Mutations in an antibody Fv designed against a PaaI family thioesterase

The target was a PaaI family thioesterase from an Acidobacteriota bacterium.

Target sequence: MPTPTQQHLEKCREREHPGCVACSPGKIPGLGLEFAVCDDGGVQAAFQCARIYQGYPGLLHGGVSSMLLDAAMANCLFAHDISALTARMILRYQLPVEIDQAATVRAWLREYEPPLYVLEAELEQNGRVLVRASGKFIDREQ

Starting Fv, with the heavy and light chains each numbered sequentially: VH: EVQLQESGPSLVKPSQTLSLTCSVTGDSITYGAGSWIRKFPGNKLEYMGYIENPRSISYHPSLKSRISITRDTSKNQYYLQLNSVTTEDTATYYCARGFLAYWGQGTSVTVSS VL: DIVLTQSPATLSVTPGDSVSLSCRASQSVLDDVHWYQQKSHESPRLLIKYASILQSGIPSRFSGSGSGTDFTLSINSVETEDFGMYFCQQVLEEPRTFGGGTKLEIK

Co-folded model of the target and the binder:
Amino acid sequence: MPTPTQQHLEKCREREHPGCVACSPGKIPGLGLEFAVCDDGGVQAAFQCARIYQGYPGLLHGGVSSMLLDAAMANCLFAHDISALTARMILRYQLPVEIDQAATVRAWLREYEPPLYVLEAELEQNGRVLVRASGKFIDREQ
Amino acid sequence: EVQLQESGPSLVKPSQTLSLTCSVTGDSITYGAGSWIRKFPGNKLEYMGYIENPRSISYHPSLKSRISITRDTSKNQYYLQLNSVTTEDTATYYCARGFLAYWGQGTSVTVSS
Amino acid sequence: DIVLTQSPATLSVTPGDSVSLSCRASQSVLDDVHWYQQKSHESPRLLIKYASILQSGIPSRFSGSGSGTDFTLSINSVETEDFGMYFCQQVLEEPRTFGGGTKLEIK
């Protein structure tokens, strides 16, 4: 399994997600996520919870939260030079995510045994985890 | 081939701390979860907890006040500490990885005066 | 805690028989059940992950099925090396829990 690097992440993302609504800034209007590899091998990105992403008044749409978390998990695999599809995602909405504030989305690898990968992700605001996800991913090159 | 080996004392007195080491070869522990499991007399298995990275650790609720799971990626080792042990902690202790596909051989620990 | 109930507690068979082992969860665990074999004086061995995915290196006579609360491990044409304990585990909710086991023994 390749060591996770920013170079792997950027090259794999450009190859696999050239027009992604979540993580291809400058290509299409979208979430504008730019993921960075962390010291622990996971990835993270900042996200400004702008009012255009509102669901209930003052709150980030739950669907936007799910997109942030899925993108984080996919980009974590990109950092390992792995191309895989989301097969299942489970979300736990623990607390509401507020608009007009920044949030941080993080993901890291829990288990891997090709062609199956299990990842976890968290969406946090003001040092508090608000939404958690786990995802099963399957290799595209089976 | 991934191999795991537990090491530590086979006898611990009540109220002491049980400390175990899991040495991993054939794969890096920097990524993925490492787990600790114990088997009580009578073949009951208990999943004690896991560590994925320093900020992602999970403990069985009944143990959380006295358990600590850590790792040292430079030595490729996981560690288990269980404080204030009683005779009810007598068990065979295992470490495991990879959807629990790789298990150590287990180490028998008796808690007795 | 999610309780997994395995039945029967003991199953006596002759080599060549086909068998099914049951694992029932106290609430839905989706497909998040793993199956293990443990022989005397050995560590558990993963057989099936996520209810139905056969672990690499496990003979194809083993298979798993089920979802929700009811899960089955099947062994087609039991071989002498298959005798031992079988455990199911749920991994959907913390704490992860194991069933009490089924002993597969020679008749």
């Amino acid at each position: 399994m390749p060591t996770p690097t920013q170079q792997h992440l950027e090259k794999c993302r450009e190859r696999e997600h050239p027009g992604c609504v979540a993580c291809s800034p400058g290509k299409i209007p979208g979430l504008g996520l730019e993921f960075a590899v962390c010291d622990d091998g996971g990835v993270q990105a900042a996200f400004q919870c702008a009012r255009i992403y509102q669901g209930y008044p003052g709150l980030l749409h739950g669907g936007v939260s799910s997109m942030l978390l899925d993108a984080a998990m996919a980009n974590c695999l990109f950092a390992h030079d792995i191309s895989a599809l989301t097969a299942r995602m489970i979300l736990r909405y623990q607390l509401p995510v507020e608009i007009d504030q920044a949030a941080t989305v993080r993901a890291w690898l829990r288990e891997y045994e090709p062609p199956l990968y299990v990842l976890e992700a968290e969406l946090e605001q003001n040092g508090r985890v608000l939404v958690r996800a786990s995802g099963k991913f399957i290799d595209r090159e089976q | 081939e991934v191999q795991l080996q537990e090491s530590g004392p086979s006898l611990v007195k009540p109220s002491q701390t049980l400390s175990l080491t899991c040495s991993v070869t054939g794969d890096s522990i920097t990524y993925g979860a490492g787990s600790w499991i114990r088997k009580f007399p009578g073949n009951k298995l208990e999943y004690m907890g896991y560590i994925e990275n320093p900020r992602s650790i999970s403990y069985h609720p009944s143990l959380k006040s006295r358990i600590s799971i850590t790792r040292d990626t430079s030595k490729n080792q996981y560690y288990l500490q269980l404080n204030s042990v009683t005779t009810e902690d007598t068990a065979t202790y295992y470490c495991a990885r990879g959807f629990l596909a790789y298990w150590g051989q287990g180490t028998s620990v008796t808690v007795s005066s | 805690d999610i309780v997994l109930t395995q039945s029967p507690a003991t199953l006596s068979v002759t080599p060549g028989d086909s068998v099914s082992l049951s694992c029932r969860a106290s609430q839905s665990v989706l497909d998040d059940v793993h199956w293990y074999q443990q022989k005397s004086h050995e560590s558990p061995r993963l057989l099936i992950k996520y209810a139905s995915i056969l672990q690499s290196g496990i003979p194809s006579r083993f298979s798993g099925s089920g979802s929700g609360t009811d899960f089955t491990l099947s062994i087609n044409s039991v071989e002498t090396e298959d005798f031992g304990m079988y455990f199911c585990q749920q991994v959907l909710e913390e704490p992860r829990t194991f069933g009490g086991g089924t002993k597969l023994e020679i008749k």

All structures and binding outcomes were predicted from models of the complex, and none was measured.

In round 1, heavy E52->L probably left the Fv binding the target more tightly. The glutamate, in CDR-H2, had formed a salt bridge with target R110 and a hydrogen bond with target W108, but it also lay near the like charge of target E120. Leucine gave up both polar bonds and kept the packing against R110. Heavy Y50 gained a hydrogen bond to target E120 and heavy Y31 met target D40, while heavy S56 came away from target W108. Relief of the repulsion may have been worth more than the salt bridge. The variant became the incumbent.

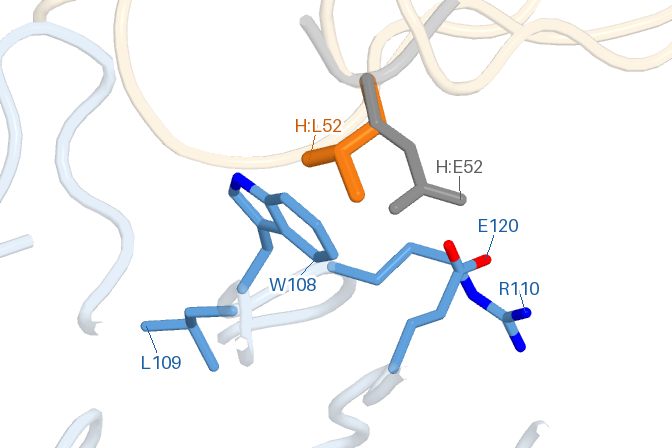
Heavy E52->L beside target W108, L109, R110 and E120, with the old side chain in gray, the new one in orange and target residues in blue. Dashes in these pictures mark polar contacts in a single prediction; the text goes by what most predictions agree on, which may be fewer bonds.

Round 2 combined heavy S56->R and heavy G98->L, which together were predicted to enhance affinity. In CDR-H2, the serine's hydrogen bond to target E120 gave way to arginine salt bridges with both E120 and E122, although target R132 was close by. In CDR-H3, the glycine had only grazed target E111, Y112 and E113, whereas leucine rested against Y112. Heavy N53 also settled against target D40 and W108, and heavy F99 lost a backbone hydrogen bond to target E111. Charge pairing and added nonpolar contact were both plausible contributors, but neither mutation was tested alone. Both were carried forward.

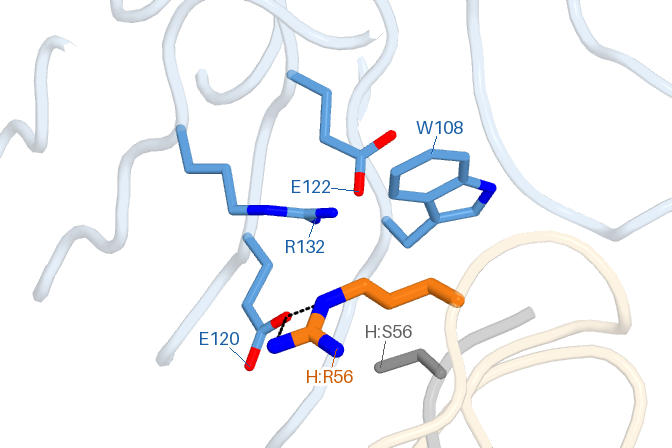
Heavy S56->R with target W108, E120, E122 and R132.

In round 3, the heavy F99->L variant bound less favorably than the incumbent in the modeled complex. The CDR-H3 phenylalanine had lain against target R110 and E111, and leucine touched E111 and E113 instead. Heavy L98 lost target Y112, heavy L52 lost target E120 and light Y50 lost target V118, despite new contacts such as a salt bridge from light K49 to target E113. The broad aromatic ring may have seated the loop on these long side chains better than leucine could. Heavy F99 was retained.

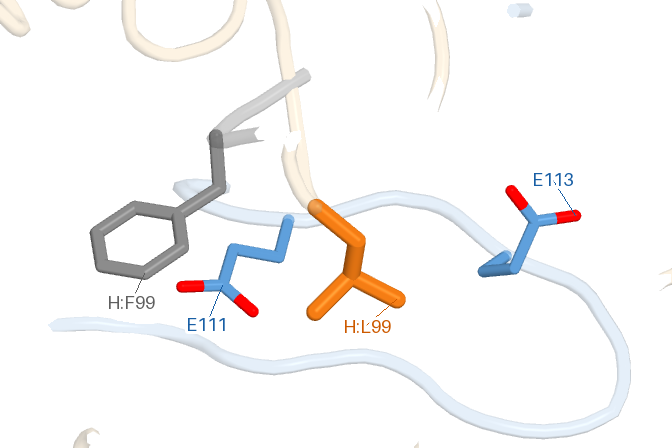
Heavy F99->L with target E111 and E113, the earlier binder laid onto the new pose.

In round 4, heavy N53->Q appeared inconsequential for predicted binding. Glutamine packed against target D40 and W108 just as asparagine had, and heavy L52 added a contact with the same tryptophan. This CDR-H2 position evidently had room for a slightly longer neutral amide but gained little from it. The incumbent was unchanged.

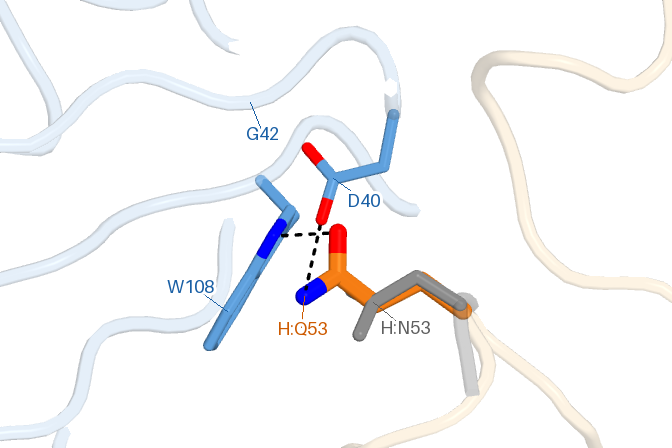
Heavy N53->Q with target D40, G42 and W108.

Under heavy N53->K and heavy R55->D in round 5, interaction with the target was predicted to be strongly disfavored. In the incumbent, heavy N53 touched target D40 and W108, while heavy R55 formed a salt bridge with D40 and lay against W108 and the like-charged R106. The variant could not be placed reliably on the target, so its contacts were unknown. Aspartate might have suited target R106, but it would also have put a negative charge near D40 and removed the arginine's long packing surface. The effect of the lysine could not be separated from this, and both mutations were dropped.

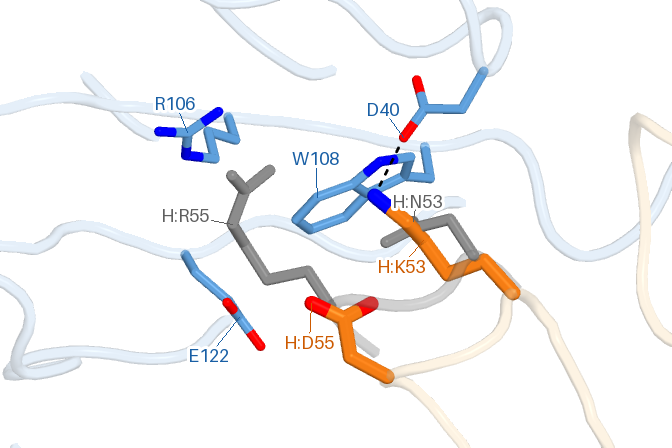
Heavy N53->K and heavy R55->D with target D40, R106, W108 and E122.

In round 6, heavy Y31->H probably left the Fv binding far less tightly. The CDR-H1 tyrosine had packed against M1 and P4 at the target's N-terminus and against H80 in one of its helices. With histidine, no dependable binding arrangement emerged. The smaller, more polar ring may have been unable to span these residues, and the tyrosine stayed.

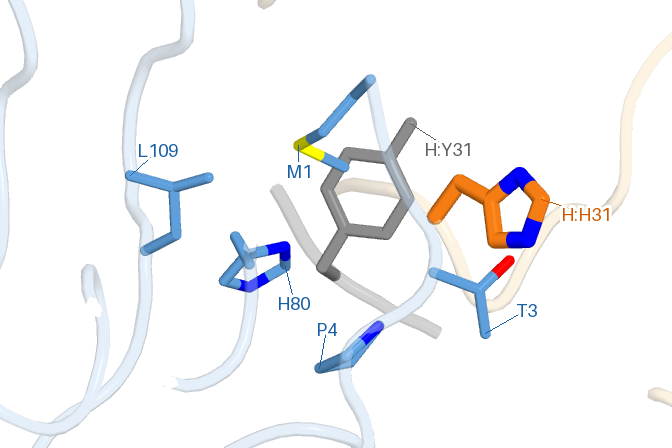
Heavy Y31->H with target M1, T3, P4, H80 and L109.

Round 7 paired heavy Y31->R with heavy Y50->I, a change predicted to reduce affinity sharply. The position of this variant on the target was also uncertain. Arginine put a flexible, charged chain in place of the ring that had met target M1, P4 and H80. Isoleucine removed a CDR-H2 tyrosine that had packed on target R110 and E120 and hydrogen-bonded to the latter. The result was consistent with a preference for tyrosine at heavy 31, but it did not establish a separate cost at heavy 50. Neither mutation was kept.

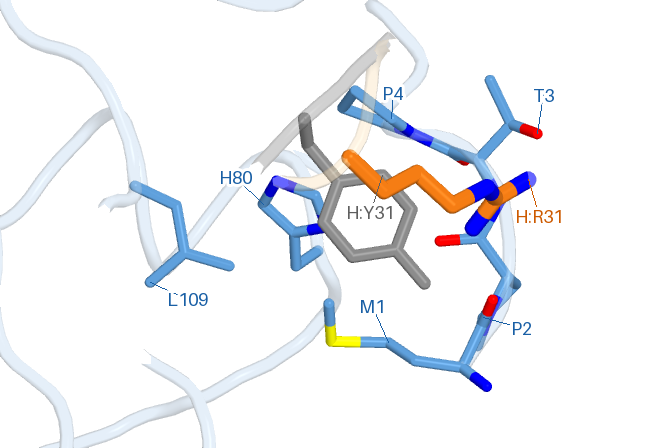
Heavy Y31->R with target M1, P2, T3, P4, H80 and L109, the variant laid onto the earlier design's pose.

In round 8, the light D32->N variant was computed to bind far less favorably than the incumbent. The CDR-L1 aspartate had formed salt bridges with target R88 and K136, and without it the complex could not be modeled with confidence. Asparagine is nearly the same size but neutral, which suggested that this basic patch depended on the negative charge. The aspartate was retained.

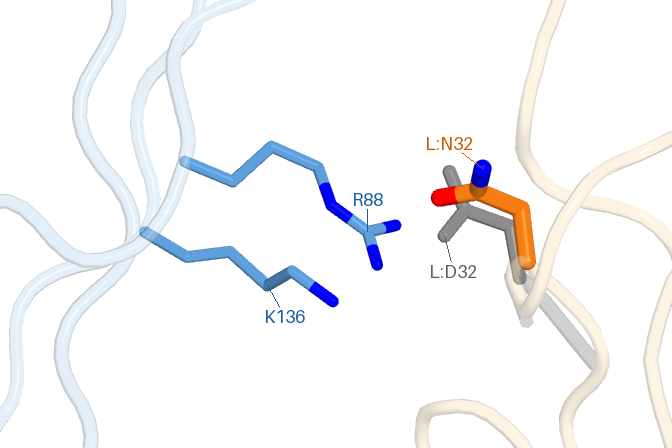
Light D32->N with target R88 and K136.

In round 9, light L30->D and light R96->E together appeared to make little difference to predicted binding. In CDR-L1, the leucine had only brushed target R88 and I90, and aspartate formed a salt bridge with R88. In CDR-L3, the arginine had sat near the like charge of target R110, and glutamate made no lasting target contact. Both changes looked electrostatically helpful, so the contacts did not explain the lack of gain. Target R88 was already paired with light D31 and D32, and another acid may have added little. The incumbent stood.

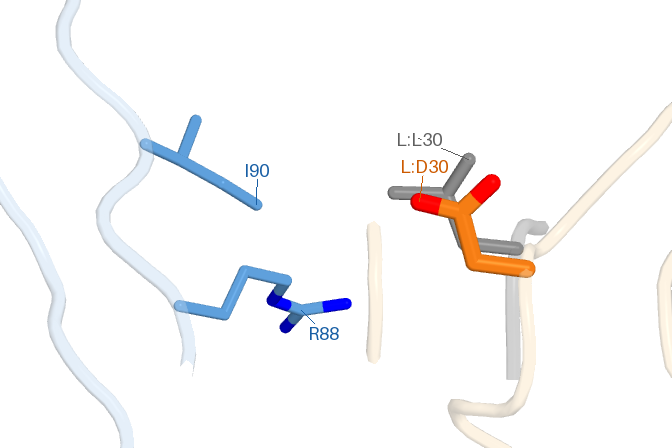
Light L30->D with target R88 and I90.

Under heavy L52->M in round 10, the modeled interaction was disfavored. Methionine kept the leucine's contacts with target R110 and E120 and added W108. However, heavy Y50 no longer packed on target R110, and heavy L98 exchanged target Y112 for M1. The longer, more flexible side chain may have unsettled its neighbors, so leucine remained.

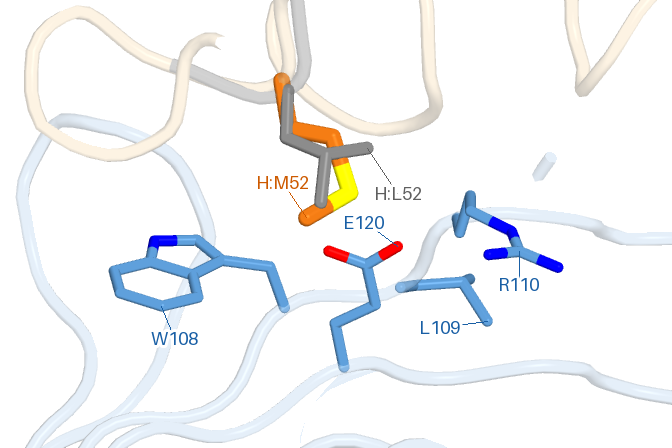
Heavy L52->M with target W108, L109, R110 and E120.

In round 11, light L30->Y probably weakened binding greatly. Tyrosine packed against target I90, which leucine had hardly reached. Across the interface, though, heavy G32 and A33 lost their backbone hydrogen bonds to target L109 and R110, and heavy Y31 lost target H80. Since aspartate had been tolerated here in the double mutant, the bulky ring may have shifted the Fv enough to loosen CDR-H1. The mutation was discarded.

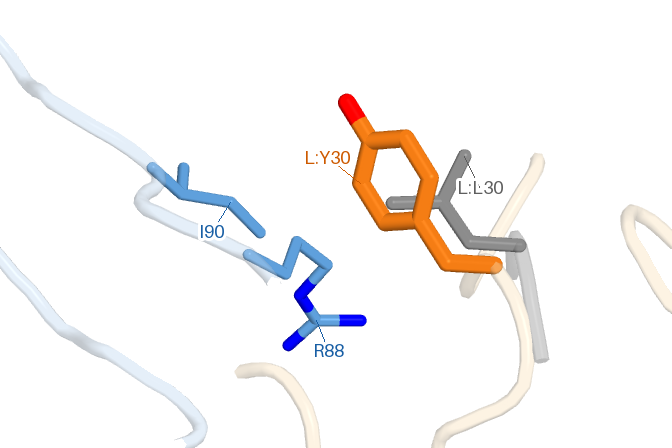
Light L30->Y with target R88 and I90.

In round 12, light S56->D was predicted to be a strongly affinity-reducing change. The CDR-L2 serine had made a backbone hydrogen bond to target E113, whereas aspartate held no stable contact. CDR-H1 again lost its backbone bonds to target L109 and R110 and its packing on target H80. Repulsion between the new carboxylate and E113 could have displaced the Fv. The serine was kept.

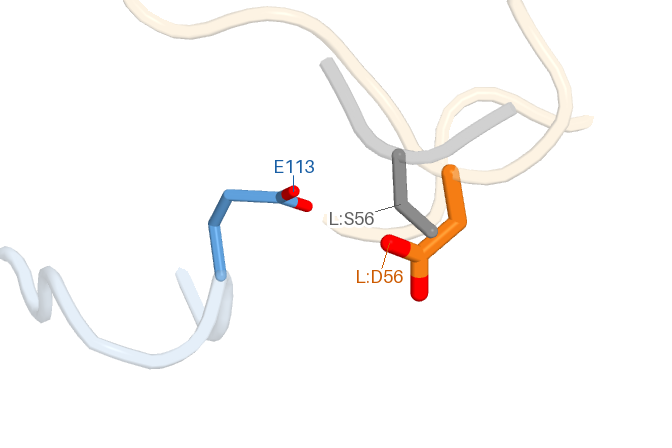
Light S56->D with target E113.

In round 13, the variant with heavy A33->E and light D32->N bound far less favorably than the incumbent in the models, which gave it no reliable placement. The alanine had been hydrogen-bonded to target R110, backbone to backbone, and a larger side chain might have crowded that close approach. However, light D32->N, which removed the salt bridges to target R88 and K136, had already caused a large predicted loss alone. The glutamate therefore could not be judged, and neither mutation was adopted.

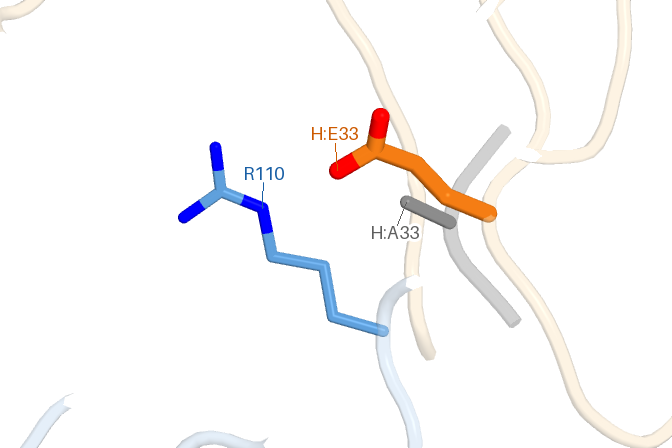
Heavy A33->E with target R110.

In round 14, heavy L100->N appeared beneficial to predicted binding. Neither side chain at this CDR-H3 position touched the target consistently. Heavy R56 gained packing on target W108, but it had also done so in variants that fared worse, so the contacts did not account for the improvement. An indirect effect on the loop's shape was possible. The variant became the incumbent.

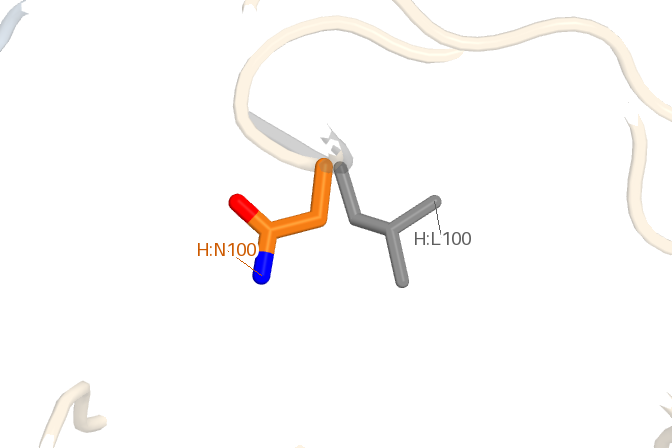
Heavy L100->N, with no target residue near enough to be drawn.

The best design overall carried heavy E52->L, S56->R, G98->L and L100->N, with the light chain unchanged. It was predicted to bind far better than the starting Fv, through a confidently modeled interface.

Final sequence: VH: EVQLQESGPSLVKPSQTLSLTCSVTGDSITYGAGSWIRKFPGNKLEYMGYILNPRRISYHPSLKSRISITRDTSKNQYYLQLNSVTTEDTATYYCARLFNAYWGQGTSVTVSS VL: DIVLTQSPATLSVTPGDSVSLSCRASQSVLDDVHWYQQKSHESPRLLIKYASILQSGIPSRFSGSGSGTDFTLSINSVETEDFGMYFCQQVLEEPRTFGGGTKLEIK

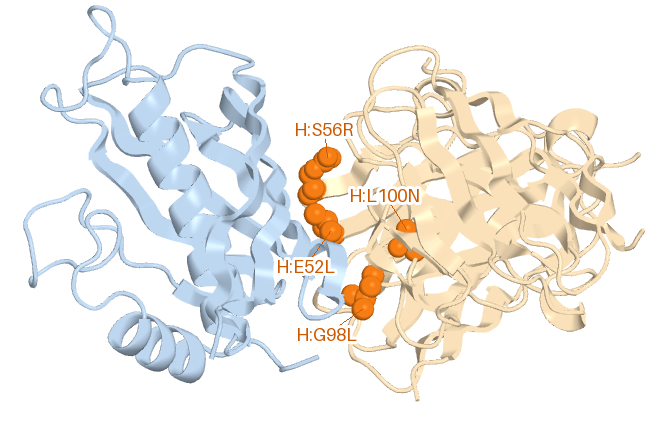
The whole final complex, with the target in pale blue, the binder in pale orange and side chains that differ from the start as orange spheres.

The predictions favored a binder that held the target strand at L109 and R110 through the backbone of heavy G32 and A33, with tyrosine at heavy 31 against target M1 and H80. Over target W108, R110 and E120, they preferred leucine at heavy 52 to glutamate or methionine, alongside the hydrogen-bonding heavy Y50. Arginine at heavy 56, facing target E120 and E122, and leucine at heavy 98, on target Y112, were favored as a pair. Phenylalanine was preferred at heavy 99 and asparagine at heavy 100, while heavy 53 accepted either amide. On the light chain, D31 and D32 paired with target R88 and K136, and Y50 packed on target L116 and V118. The predictions argued against neutralizing light D32, placing a bulky ring at light 30, putting an acid at light 56 near target E113, or combining lysine at heavy 53 with aspartate at heavy 55.